# Designing a minibinder against a fungal ribonuclease H

The target is ribonuclease H from Mycenaceae.

Target sequence: MPYKLDVWTDGACRGNGKPGAVAGAGAWFSRPMQGSTRWSRQLAQYPVPTNQRAELAGVVLALELAVQRREQLDFDPFFILTIHTDSRYAIGCLRDWIEKWKYNGWYNARGLPVANRDLIEEASDMMDGIKNGGRVDSVWVRREQNVEADRLANEACDKAEQDLRESPDSDSDW

Starting minibinder, the first baseline: MEDYELKEDIQKKADTDKEALSYLSEFEKEGLIKFDDNYETEFHIYLSGGKYVAEIEIYKKKQ

A model of the two together, with the target as the first chain:
């Protein structure tokens, strides 16, 4: 019997690409009969976050969690991960364009280095690992069908911003 | 989450986001999360005071 895992992912970014930008990734695992799990993770402040980086970070978070879940299984079943996202950019990067980039040395159609290569390669490496005895599917969903992942991504941003306001000197040690 | 009440808020500091993720994954693996319709668990990783925080929030549905 295959082991099936469904995850919804999203990213949120406030200050998109500007110094001081805050971004978050959200992942919602919906598992009938076993409940769901909800995850948020703040993006690193460097490279400076963008909306596109946050969207990719949502997929990276989902993949990291899926790999960990697979490693916990006792019997190594055929593993099927379905990633749901409202980001056509993330789907384009990971499903449609990446094989071309691997062959051309990571240059886009304009001859410039592909943006966000670090996150795209990280996600691709995990996807390749899952495809060894498994499958990874990417499914586009409408924004209205991705509300919980969106909320989680924004929650990461909220926690980061709340910390800054409640701790005027974030350099304080304790 | 107007229909839910926060019952537990567990936090642990970590040096890296990977370490924070590991702490939360171990919590989930050990079955400390209730899996029924009355509870929702959220896992969060964020920076606070120069350290990563691994946070577990457990919510219970209001009756």
């Amino acid at each position: 019997m295959p082991y099936k895992l469904d995850v919804w992912t999203d990213g949120a970014c406030r200050g998109n690409g500007k110094p001081g930008a805050v971004a978050g990734a959200g992942a919602w695992f919906s598992r009938p009969m076993q409940g769901s799990t909800r995850w948020s993770r703040q993006l690193a402040q460097y490279p400076v976050p963008t909306n596109q980086r946050a969207e990719l970070a949502g997929v990276v978070l989902a993949l990291e969690l899926a790999v960990q879940r697979r490693e916990q299984l006792d019997f190594d079943p055929f593993f099927i991960l379905t990633i749901h996202t409202d980001s056509r950019y993330a789907i384009g990067c990971l499903r449609d364009w990446i094989e071309k980039w691997k062959y051309n040395g990571w240059y886009n159609a304009r001859g410039l280095p592909v943006a966000n290569r670090d996150l795209i390669e990280e996600a691709s490496d995990m996807m390749d690992g899952i495809k060894n005895g498994g499958r990874v599917d990417s499914v586009w969903v409408r924004r209205e069908q991705n509300v919980e992942a969106d909320r989680l991504a924004n929650e990461a941003c909220d926690k980061a911003e709340q910390d800054l306001r409640e701790s005027p000197d974030s350099d304080s040690d304790w | 989450m107007e229909d839910y009440e926060l019952k537990e808020d567990i936090q642990k500091k970590a040096d890296t986001d990977k370490e924070a993720l590991s702490y939360l994954s171990e919590f989930e693996k050990e079955g400390l999360i209730k899996f029924d319709d009355n509870y929702e668990t959220e896992f969060h990783i964020y920076l606070s005071g120069g350290k990563y925080v691994a946070e577990i929030e457990i919510y219970k549905k209001k009756q």

The structures and outcomes below are all computer predictions; none has been measured in a laboratory.

## Helix 1 and strand 2 near the target's Trp39

Trial 1 makes two replacements in the binder: Ser25 to Pro in helix 1 and Ile45 to Val in strand 2. Together they are expected to hurt binding badly, so the baseline stays. Ser25 hydrogen-bonds to the target's Gln68, while Pro25 makes only slight contact there. Val45 keeps Ile45's backbone hydrogen bonds with the target's Ser40 and Gln42 and its packing on Arg41. Proline generally fits poorly inside a helix, which may be part of the problem.

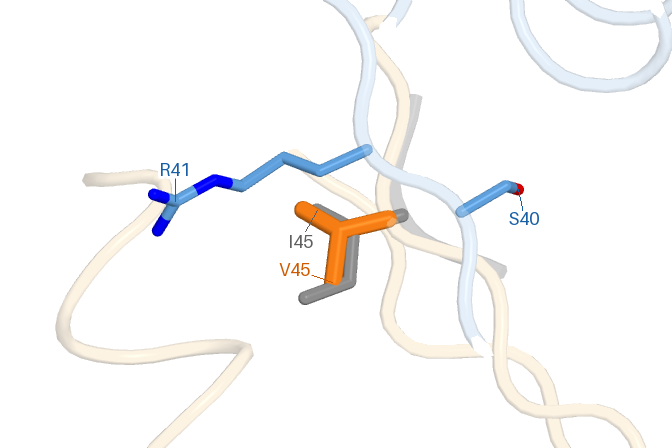
Close-up of the binder's Ile45 to Val, with the old side chain in gray, the new one in orange and the target's Ser40 and Arg41 in blue. In every panel, a dashed line is a polar contact in that particular model; the text goes by what most predictions agree on, which may be fewer bonds.

Trial 2 pairs Glu28 to Asn in helix 1 with Tyr46 to Ala in strand 2. The pair is computed to be strongly unfavorable, and the baseline is kept. Glu28 has only marginal contact with the target's Thr37 and Trp39, whereas Tyr46 lays its ring on the target's Lys159. The variant has no reliably predicted placement on the target, so its new contacts can't be read. Losing the large aromatic side chain at 46 could contribute.

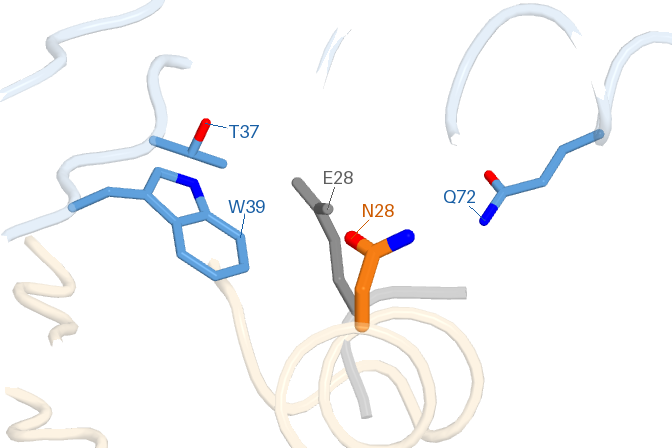
Close-up of the binder's Glu28 to Asn, laid onto the earlier design's pose, with the target's Thr37, Trp39 and Gln72.

Trial 3 changes Ser25 to His in helix 1, and Glu42 to Val and Phe43 to Ile in strand 2. This set is predicted to diminish binding severely; the baseline stands. His25 hydrogen-bonds to the target's Gln72 instead of Gln68. Val42 still packs on the target's Arg38 but gives up Glu42's salt bridge with Arg151. Ile43 keeps its backbone bonds and its packing on Trp39, but not the contact with Thr37. The whole pose also shifts. The lost negative charge at 42 is one plausible cause among three replacements.

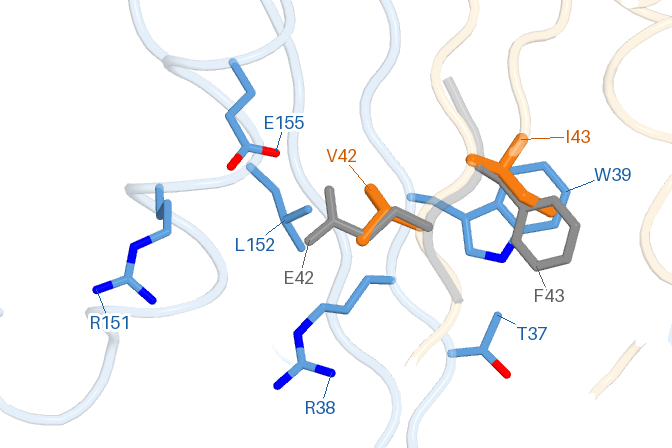
Close-up of the binder's Phe43 to Ile and Glu42 to Val, with the target's Thr37, Arg38, Trp39, Arg151, Leu152 and Glu155.

Trial 4 combines Leu21 to Thr in helix 1 with Glu55 to Asp in strand 3. It is expected to hurt, and the baseline remains. Leu21 packs on the target's Trp39, Glu64 and Gln68; Thr21 swaps that for a hydrogen bond to Arg41. Asp55 preserves the salt bridge with the target's Lys159. As the pose shifts, the binder's Asp17 loses its salt bridge with the target's Arg41. The smaller, more polar side chain at 21 probably covers Trp39 less well.

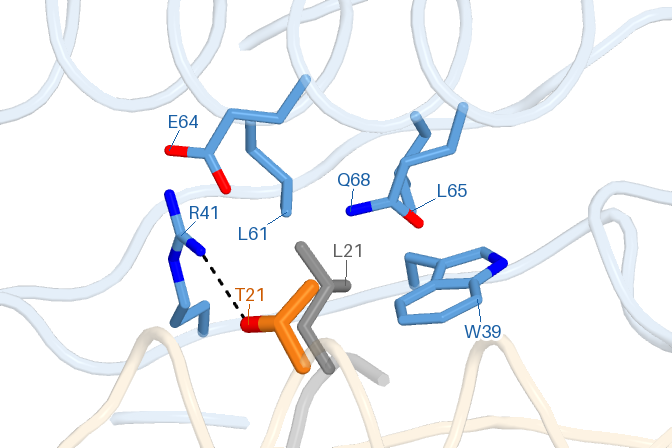
Close-up of the binder's Leu21 to Thr, with the target's Trp39, Arg41, Leu61, Glu64, Leu65 and Gln68.

## Helix 1, strand 2 and the loops

Trial 5 introduces Leu21 to Phe and Ser25 to Leu in helix 1, plus His44 to Asp in strand 2. The combination is computed to be highly unfavorable, so nothing is carried forward. In the baseline, His44 hydrogen-bonds to the target's Ser40 and packs on Glu155 and Lys159. With all three replacements, the model finds no dependable pose. An acid at 44 might be repelled by the target's Glu155, but the trial can't separate that from the two helix changes.

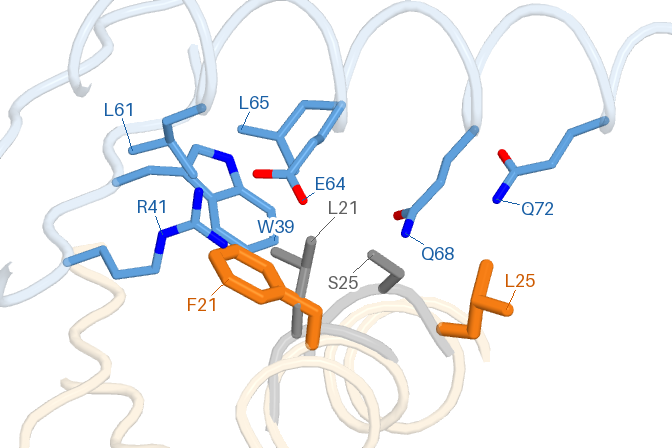
Close-up of the binder's Leu21 to Phe and Ser25 to Leu, laid onto the earlier design's pose, with the target's Trp39, Arg41, Leu61, Glu64, Leu65, Gln68 and Gln72.

Trial 6 replaces Lys18 with Gln in helix 1 and Glu57 with His in strand 3. The change is predicted to diminish binding, leaving the baseline in place. Lys18 forms salt bridges with the target's Glu64 and Glu122, though it also sits near the like-charged Arg41. Gln18 retains only a hydrogen bond to Glu64. At 57, the salt bridge with the target's Lys159 dwindles to a slight touch. Losing charge pairs at both sites is a reasonable explanation.

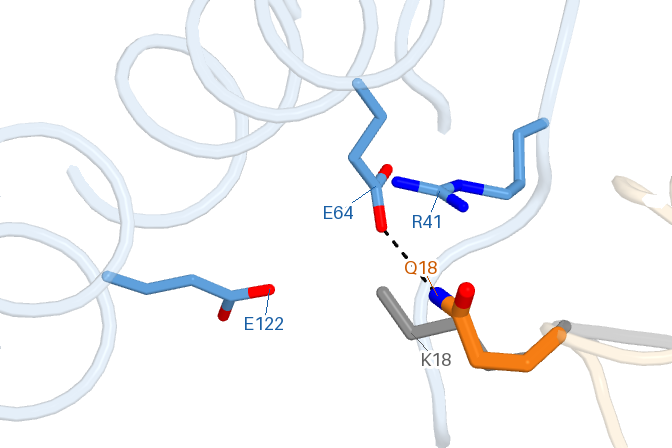
Close-up of the binder's Lys18 to Gln, with the target's Arg41, Glu64 and Glu122.

Trial 7 brings in Lys18 to Gly in helix 1, Phe35 to Leu in the following loop and His44 to Tyr in strand 2. It is expected to hurt a great deal, and the baseline is unchanged. Phe35 packs on the target's Gln34 beforehand, and Lys18 and His44 have the contacts already described. The variant isn't placed with confidence, so the fate of those contacts is unknown. Glycine certainly removes the charge at 18, which may matter.

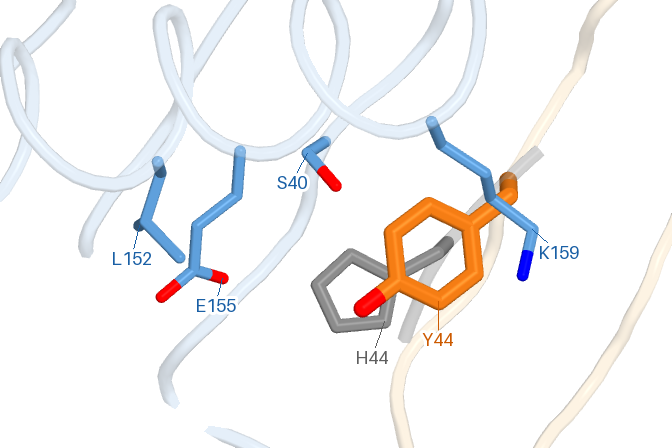
Close-up of the binder's His44 to Tyr, with the target's Ser40, Leu152, Glu155 and Lys159.

Trial 8 alters Asp3 to Gly in the loop near the start of the chain and Gly31 to Arg at the end of helix 1. The pair is predicted to boost binding, and this design becomes the new baseline. Neither position has a steady contact with the target before or after, so the interface doesn't explain the gain. Arginine suits a helix better than glycine does, so a steadier binder is possible, but that is a guess.

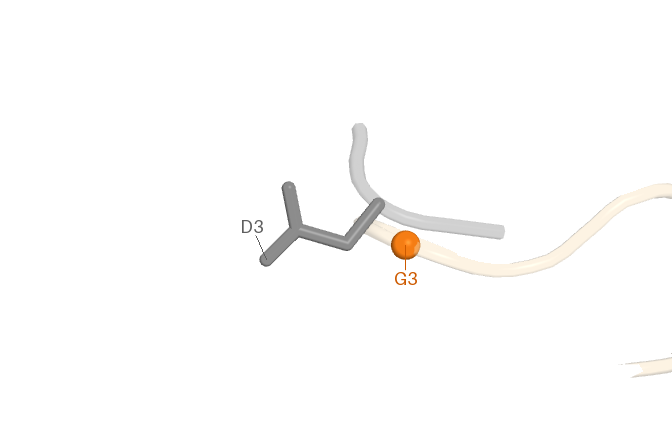
Close-up of the binder's Asp3 to Gly, with no target residue close enough to be drawn.

## Strands 2 and 3 near the target's Arg151 and Lys159

Trial 9 applies Glu42 to Asp and Ile45 to Ala in strand 2, and Glu55 to Met in strand 3. These are computed to be very unfavorable against the new baseline, which stays. Asp42 pairs with the target's Arg38 but loses Arg151, and comes close to the like-charged Glu155. Ala45 retains its listed contacts with a smaller side chain. Met55 packs on the target's Lys159 without the former salt bridge. Weaker charge pairing at 42 and 55 fits the result, though the three effects can't be separated.

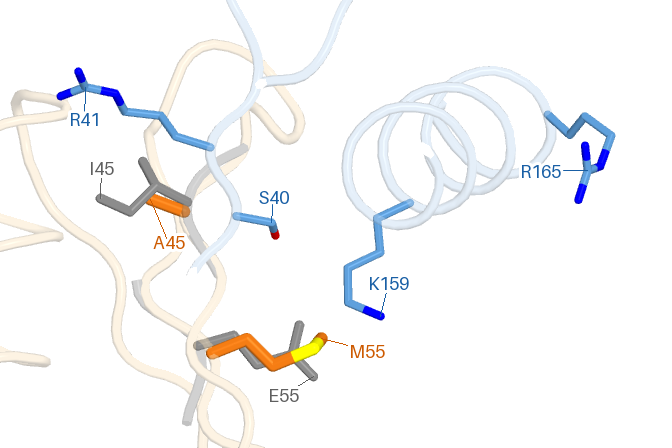
Close-up of the binder's Ile45 to Ala and Glu55 to Met, with the target's Ser40, Arg41, Lys159 and Arg165.

Trial 10 puts Val in place of Glu55 and Asp in place of Glu57, both in strand 3. Binding is expected to suffer, and the baseline holds. Val55 loses the salt bridge with the target's Lys159 and finds no steady contact in return. Asp57 keeps its own salt bridge with Lys159 and is no longer crowded by the target's Glu155. The missing charge at 55 is the more visible cost.

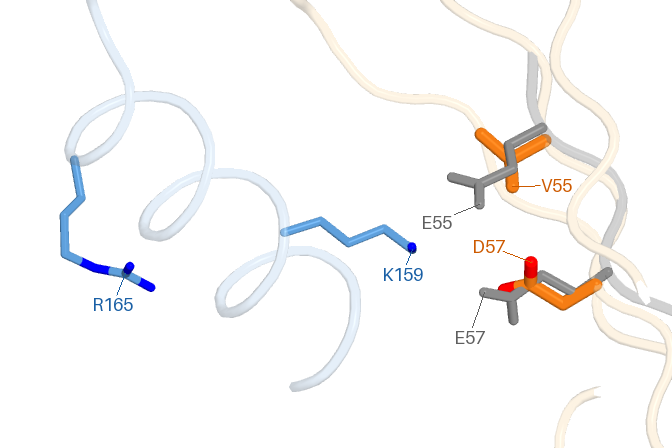
Close-up of the binder's Glu57 to Asp and Glu55 to Val, with the target's Lys159 and Arg165.

Trial 11 installs Lys29 to Arg in helix 1, with Glu40 to Lys and Glu42 to Lys in strand 2. The set is computed to be unfavorable; the baseline is retained. Arg29 loses Lys29's packing on the target's Gln72. Lys40 faces the target's Arg38, turning a salt bridge into a meeting of like charges. Lys42 gives up Arg151 but pairs with Glu155. The pose shifts too. Repulsion at 40 is a likely contributor.

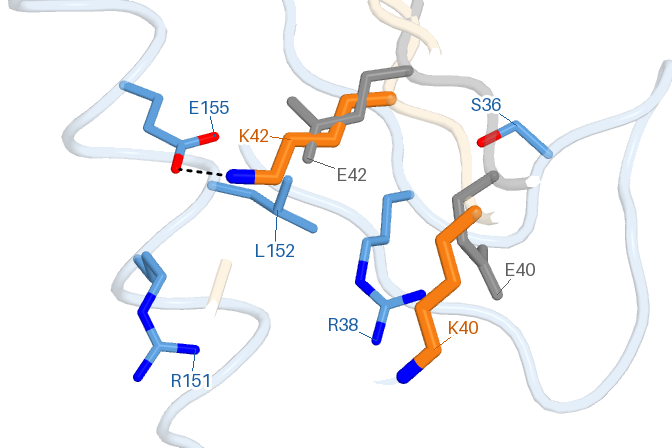
Close-up of the binder's Glu42 to Lys and Glu40 to Lys, with the target's Ser36, Arg38, Arg151, Leu152 and Glu155.

## From the chain start and helix 1 across the sheet

Trial 12 tests Met1 to Ile in the opening loop and Leu21 to Ala in helix 1. It is predicted to diminish binding, so the baseline stays. Ile1 gains packing on the target's Arg38. Leu21 had packed on the target's Trp39, Glu64, Leu65 and Gln68, and Ala21 has no steady contact at all. The pose moves, and the binder's Ser25 and Lys29 lose Gln68 and Gln72. Alanine is probably too small to fill this site.

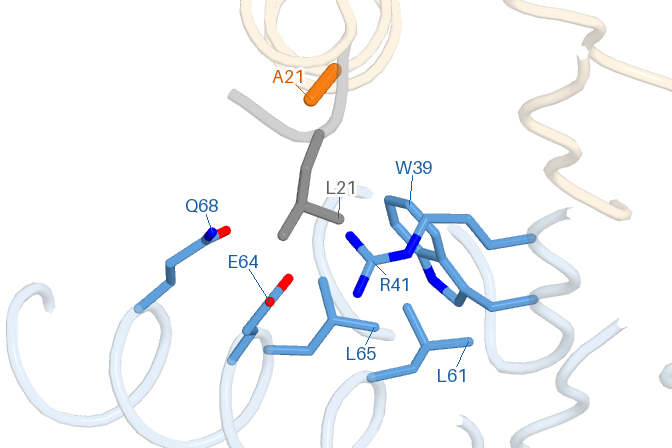
Close-up of the binder's Leu21 to Ala, with the target's Trp39, Arg41, Leu61, Glu64, Leu65 and Gln68.

Trial 13 substitutes Thr41 with Gln and Phe43 with Arg, both in strand 2. The result is expected to hurt, and the baseline carries on. Gln41 gains a backbone hydrogen bond to the target's Ser36. Arg43 still packs on Trp39, keeps its backbone bonds with Arg38 and Ser40, and adds contacts with Gln34, Gly35 and Ser36. More contacts don't mean a better prediction here; exchanging an aromatic ring for a charge beside Trp39 may be the price.

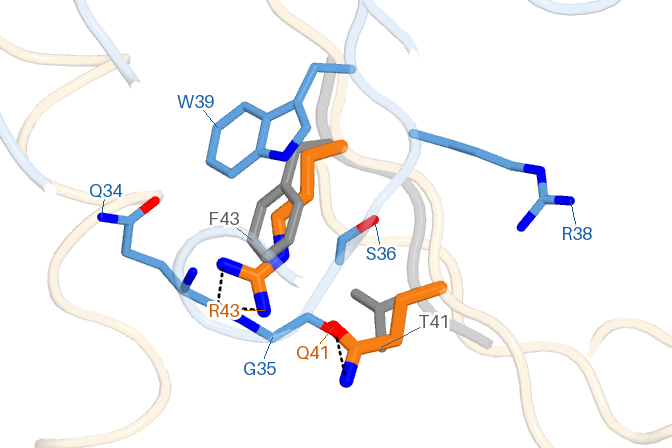
Close-up of the binder's Phe43 to Arg and Thr41 to Gln, with the target's Gln34, Gly35, Ser36, Arg38 and Trp39.

Trial 14 features Asp17 to Arg in helix 1, Glu42 to Gln in strand 2 and Glu57 to Gln in strand 3. Together they are computed to be strongly unfavorable, and the baseline is kept. Arg17 pairs with the target's Glu64 but now sits against Arg41, formerly Asp17's partner. Gln42 trades its salt bridge with Arg151 for hydrogen bonds to Arg151 and Glu155. Gln57 hardly meets Lys159. The pose shifts as well. Each replacement removes a negative charge facing a basic target residue, a consistent reason for the drop.

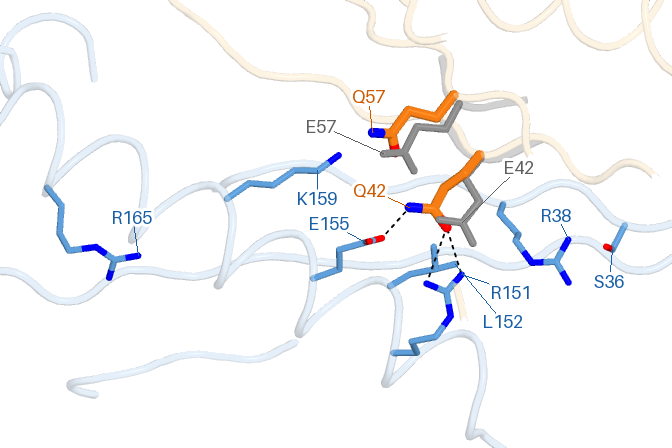
Close-up of the binder's Glu42 to Gln and Glu57 to Gln, with the target's Ser36, Arg38, Arg151, Leu152, Glu155, Lys159 and Arg165.

Trial 15 swaps Leu47 for Ser in strand 2 and Glu55 for Trp in strand 3. This is predicted to diminish binding; the baseline survives. Ser47 keeps its backbone hydrogen bond to the target's Gln42. Trp55 has no steady contact, and the binder's His44 and Glu57 also lose their hold on Lys159. A bulky, uncharged ring at 55 seems a poor stand-in for an acid near that lysine.

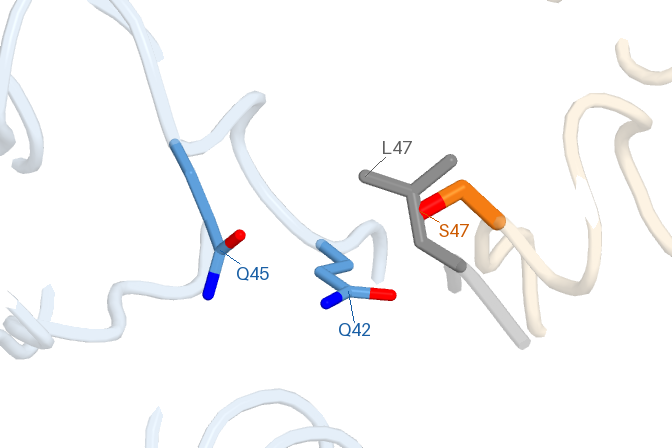
Close-up of the binder's Leu47 to Ser, with the target's Gln42 and Gln45.

Trial 16 joins Leu21 to Phe and Leu24 to Ala in helix 1 with Glu40 to Ala in strand 2. The trio is expected to help, and it becomes the new baseline. Phe21 packs on the target's Trp39, Arg41, Leu61, Glu64 and Leu65, a broader patch than Leu21 covered. Ala24 still packs on Trp39. Ala40 gives up a salt bridge with Arg38, and Glu57 loses the one with Lys159. The larger aromatic surface at 21 plausibly outweighs those losses, though the three replacements were not tested apart.

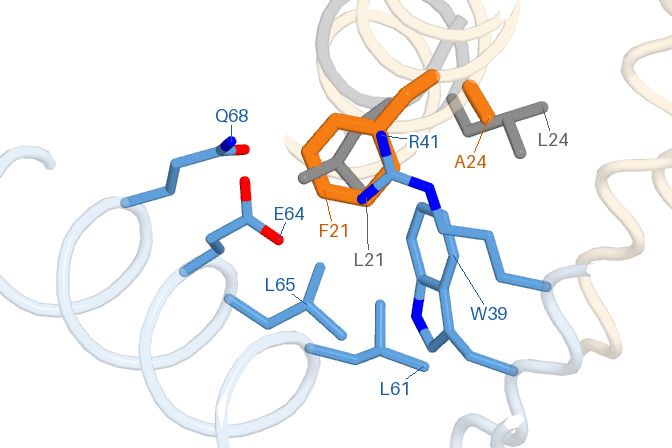
Close-up of the binder's Leu21 to Phe and Leu24 to Ala, with the target's Trp39, Arg41, Leu61, Glu64, Leu65 and Gln68.

## Strand 2, helix 1 and the neighboring loops

Trial 17 carries Thr41 to Ile and His44 to Asn in strand 2, and Gly49 to Lys in the loop after it. Binding is predicted to be essentially unchanged, so the baseline is not replaced. Ile41 and Lys49 preserve their backbone hydrogen bonds, to the target's Ser36 and Arg38 and to Asp163. Asn44 still packs on Lys159 but drops Ser40 and Glu155. Elsewhere, the binder's Glu28 gains contact with Trp39 while Phe21 loses Glu64, so gains and losses may roughly cancel.

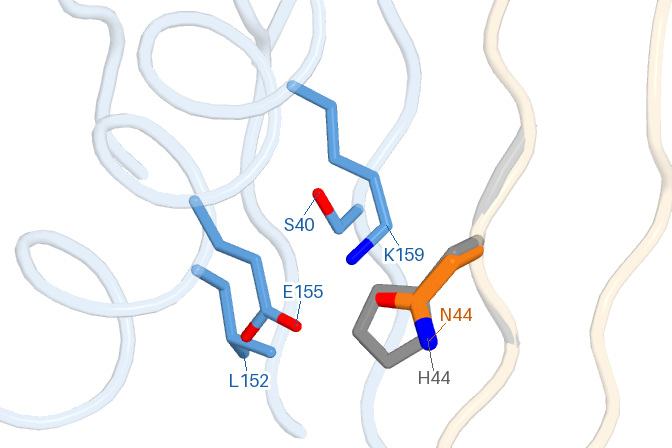
Close-up of the binder's His44 to Asn, with the target's Ser40, Leu152, Glu155 and Lys159.

Trial 18 switches Asp17 to Glu and Glu28 to Tyr in helix 1, and Asp36 to Glu in the loop before strand 2. It is computed to be unfavorable, and the baseline stays. Glu17 packs on the target's Arg41 without Asp17's salt bridge. Tyr28 gains packing on Thr37 and Trp39 but forfeits a salt bridge with Arg31. Glu36 loses the backbone bonding with Gly35. Two lost charge pairs probably cost more than the added ring returns.

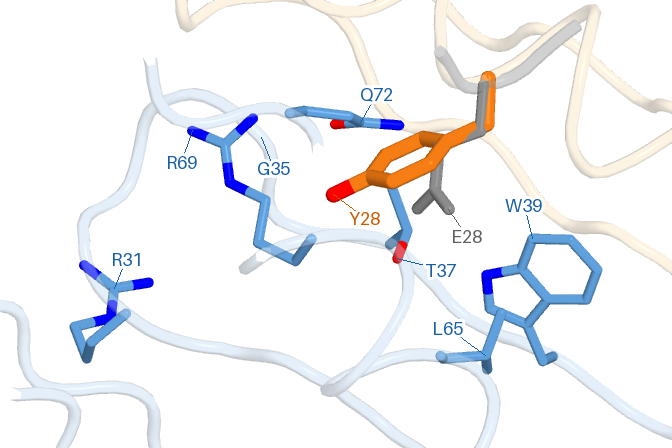
Close-up of the binder's Glu28 to Tyr, with the target's Arg31, Gly35, Thr37, Trp39, Leu65, Arg69 and Gln72.

Trial 19 exchanges Ala24 for Tyr in helix 1, and Phe35 for Asp and Asp36 for Glu in the loop. The set is expected to hurt severely, and the baseline is untouched. Tyr24 packs on the target's Trp39 and also Gln68, yet Phe21 loses Arg41 and Leu61 as the pose shifts. Asp35 has no steady contact, and Glu36 again lacks the backbone bonding with Gly35. Tyrosine's bulk may crowd Phe21 out of place.

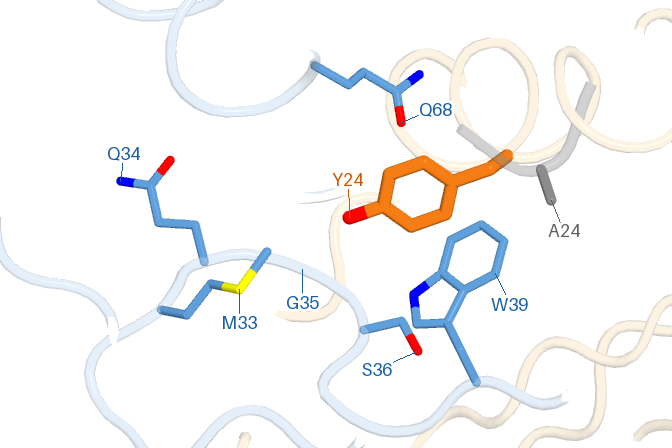
Close-up of the binder's Ala24 to Tyr, with the target's Met33, Gln34, Gly35, Ser36, Trp39 and Gln68.

## The whole interface

The best design overall is the one from trial 16. It differs from the start by Asp3 to Gly, Leu21 to Phe, Leu24 to Ala, Gly31 to Arg and Glu40 to Ala, and is predicted to bind far better than the starting design.

Final binder sequence: MEGYELKEDIQKKADTDKEAFSYASEFEKERLIKFDDNYATEFHIYLSGGKYVAEIEIYKKKQ

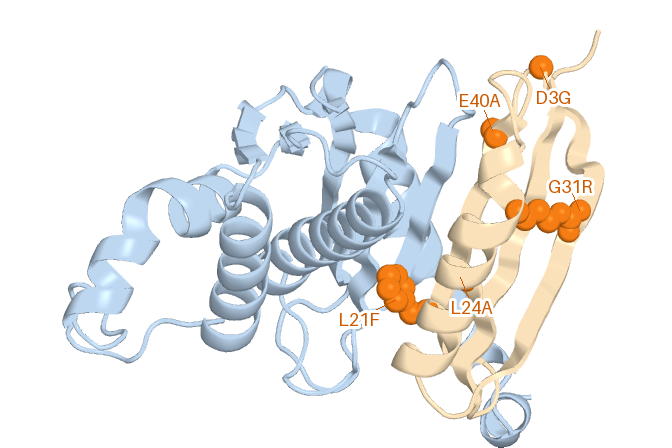
The whole final complex, with the target in pale blue, the binder in pale orange and the side chains that differ from the start as orange spheres.

## What this target wants from a binder

The predictions favor a large hydrophobic side chain at binder position 21, against the target's Trp39, Leu61 and Leu65. Thr and Ala there go with weaker predictions. Phe does well beside Ala24, though it also appears in the failed combination of trial 5. Position 24 seems to want something small, and 43 an aromatic ring.

Acids matter where the target is basic: Asp17 facing Arg41, Glu42 facing Arg151, and Glu55 facing Lys159. Every replacement tried at these positions sits in a weaker variant, even the conservative ones, though always with other changes. Glu57 follows the same pattern, but its salt bridge is absent from the best design. Lys18, facing Glu64, is the mirror image. Position 40 is more forgiving: Ala is accepted, while Lys beside the target's Arg38 is best avoided.

Strand 2 pairs with the target's strand through its backbone, but intact backbone bonds don't rescue a poor set of side chains. At 44, His or Asn looks acceptable, while Asp and Tyr appear only in failed combinations. Ser25 is best left alone, with Pro especially doubtful. The benefit of Gly3 and Arg31 remains unexplained by contacts, a reminder that residues away from the interface can also move a prediction.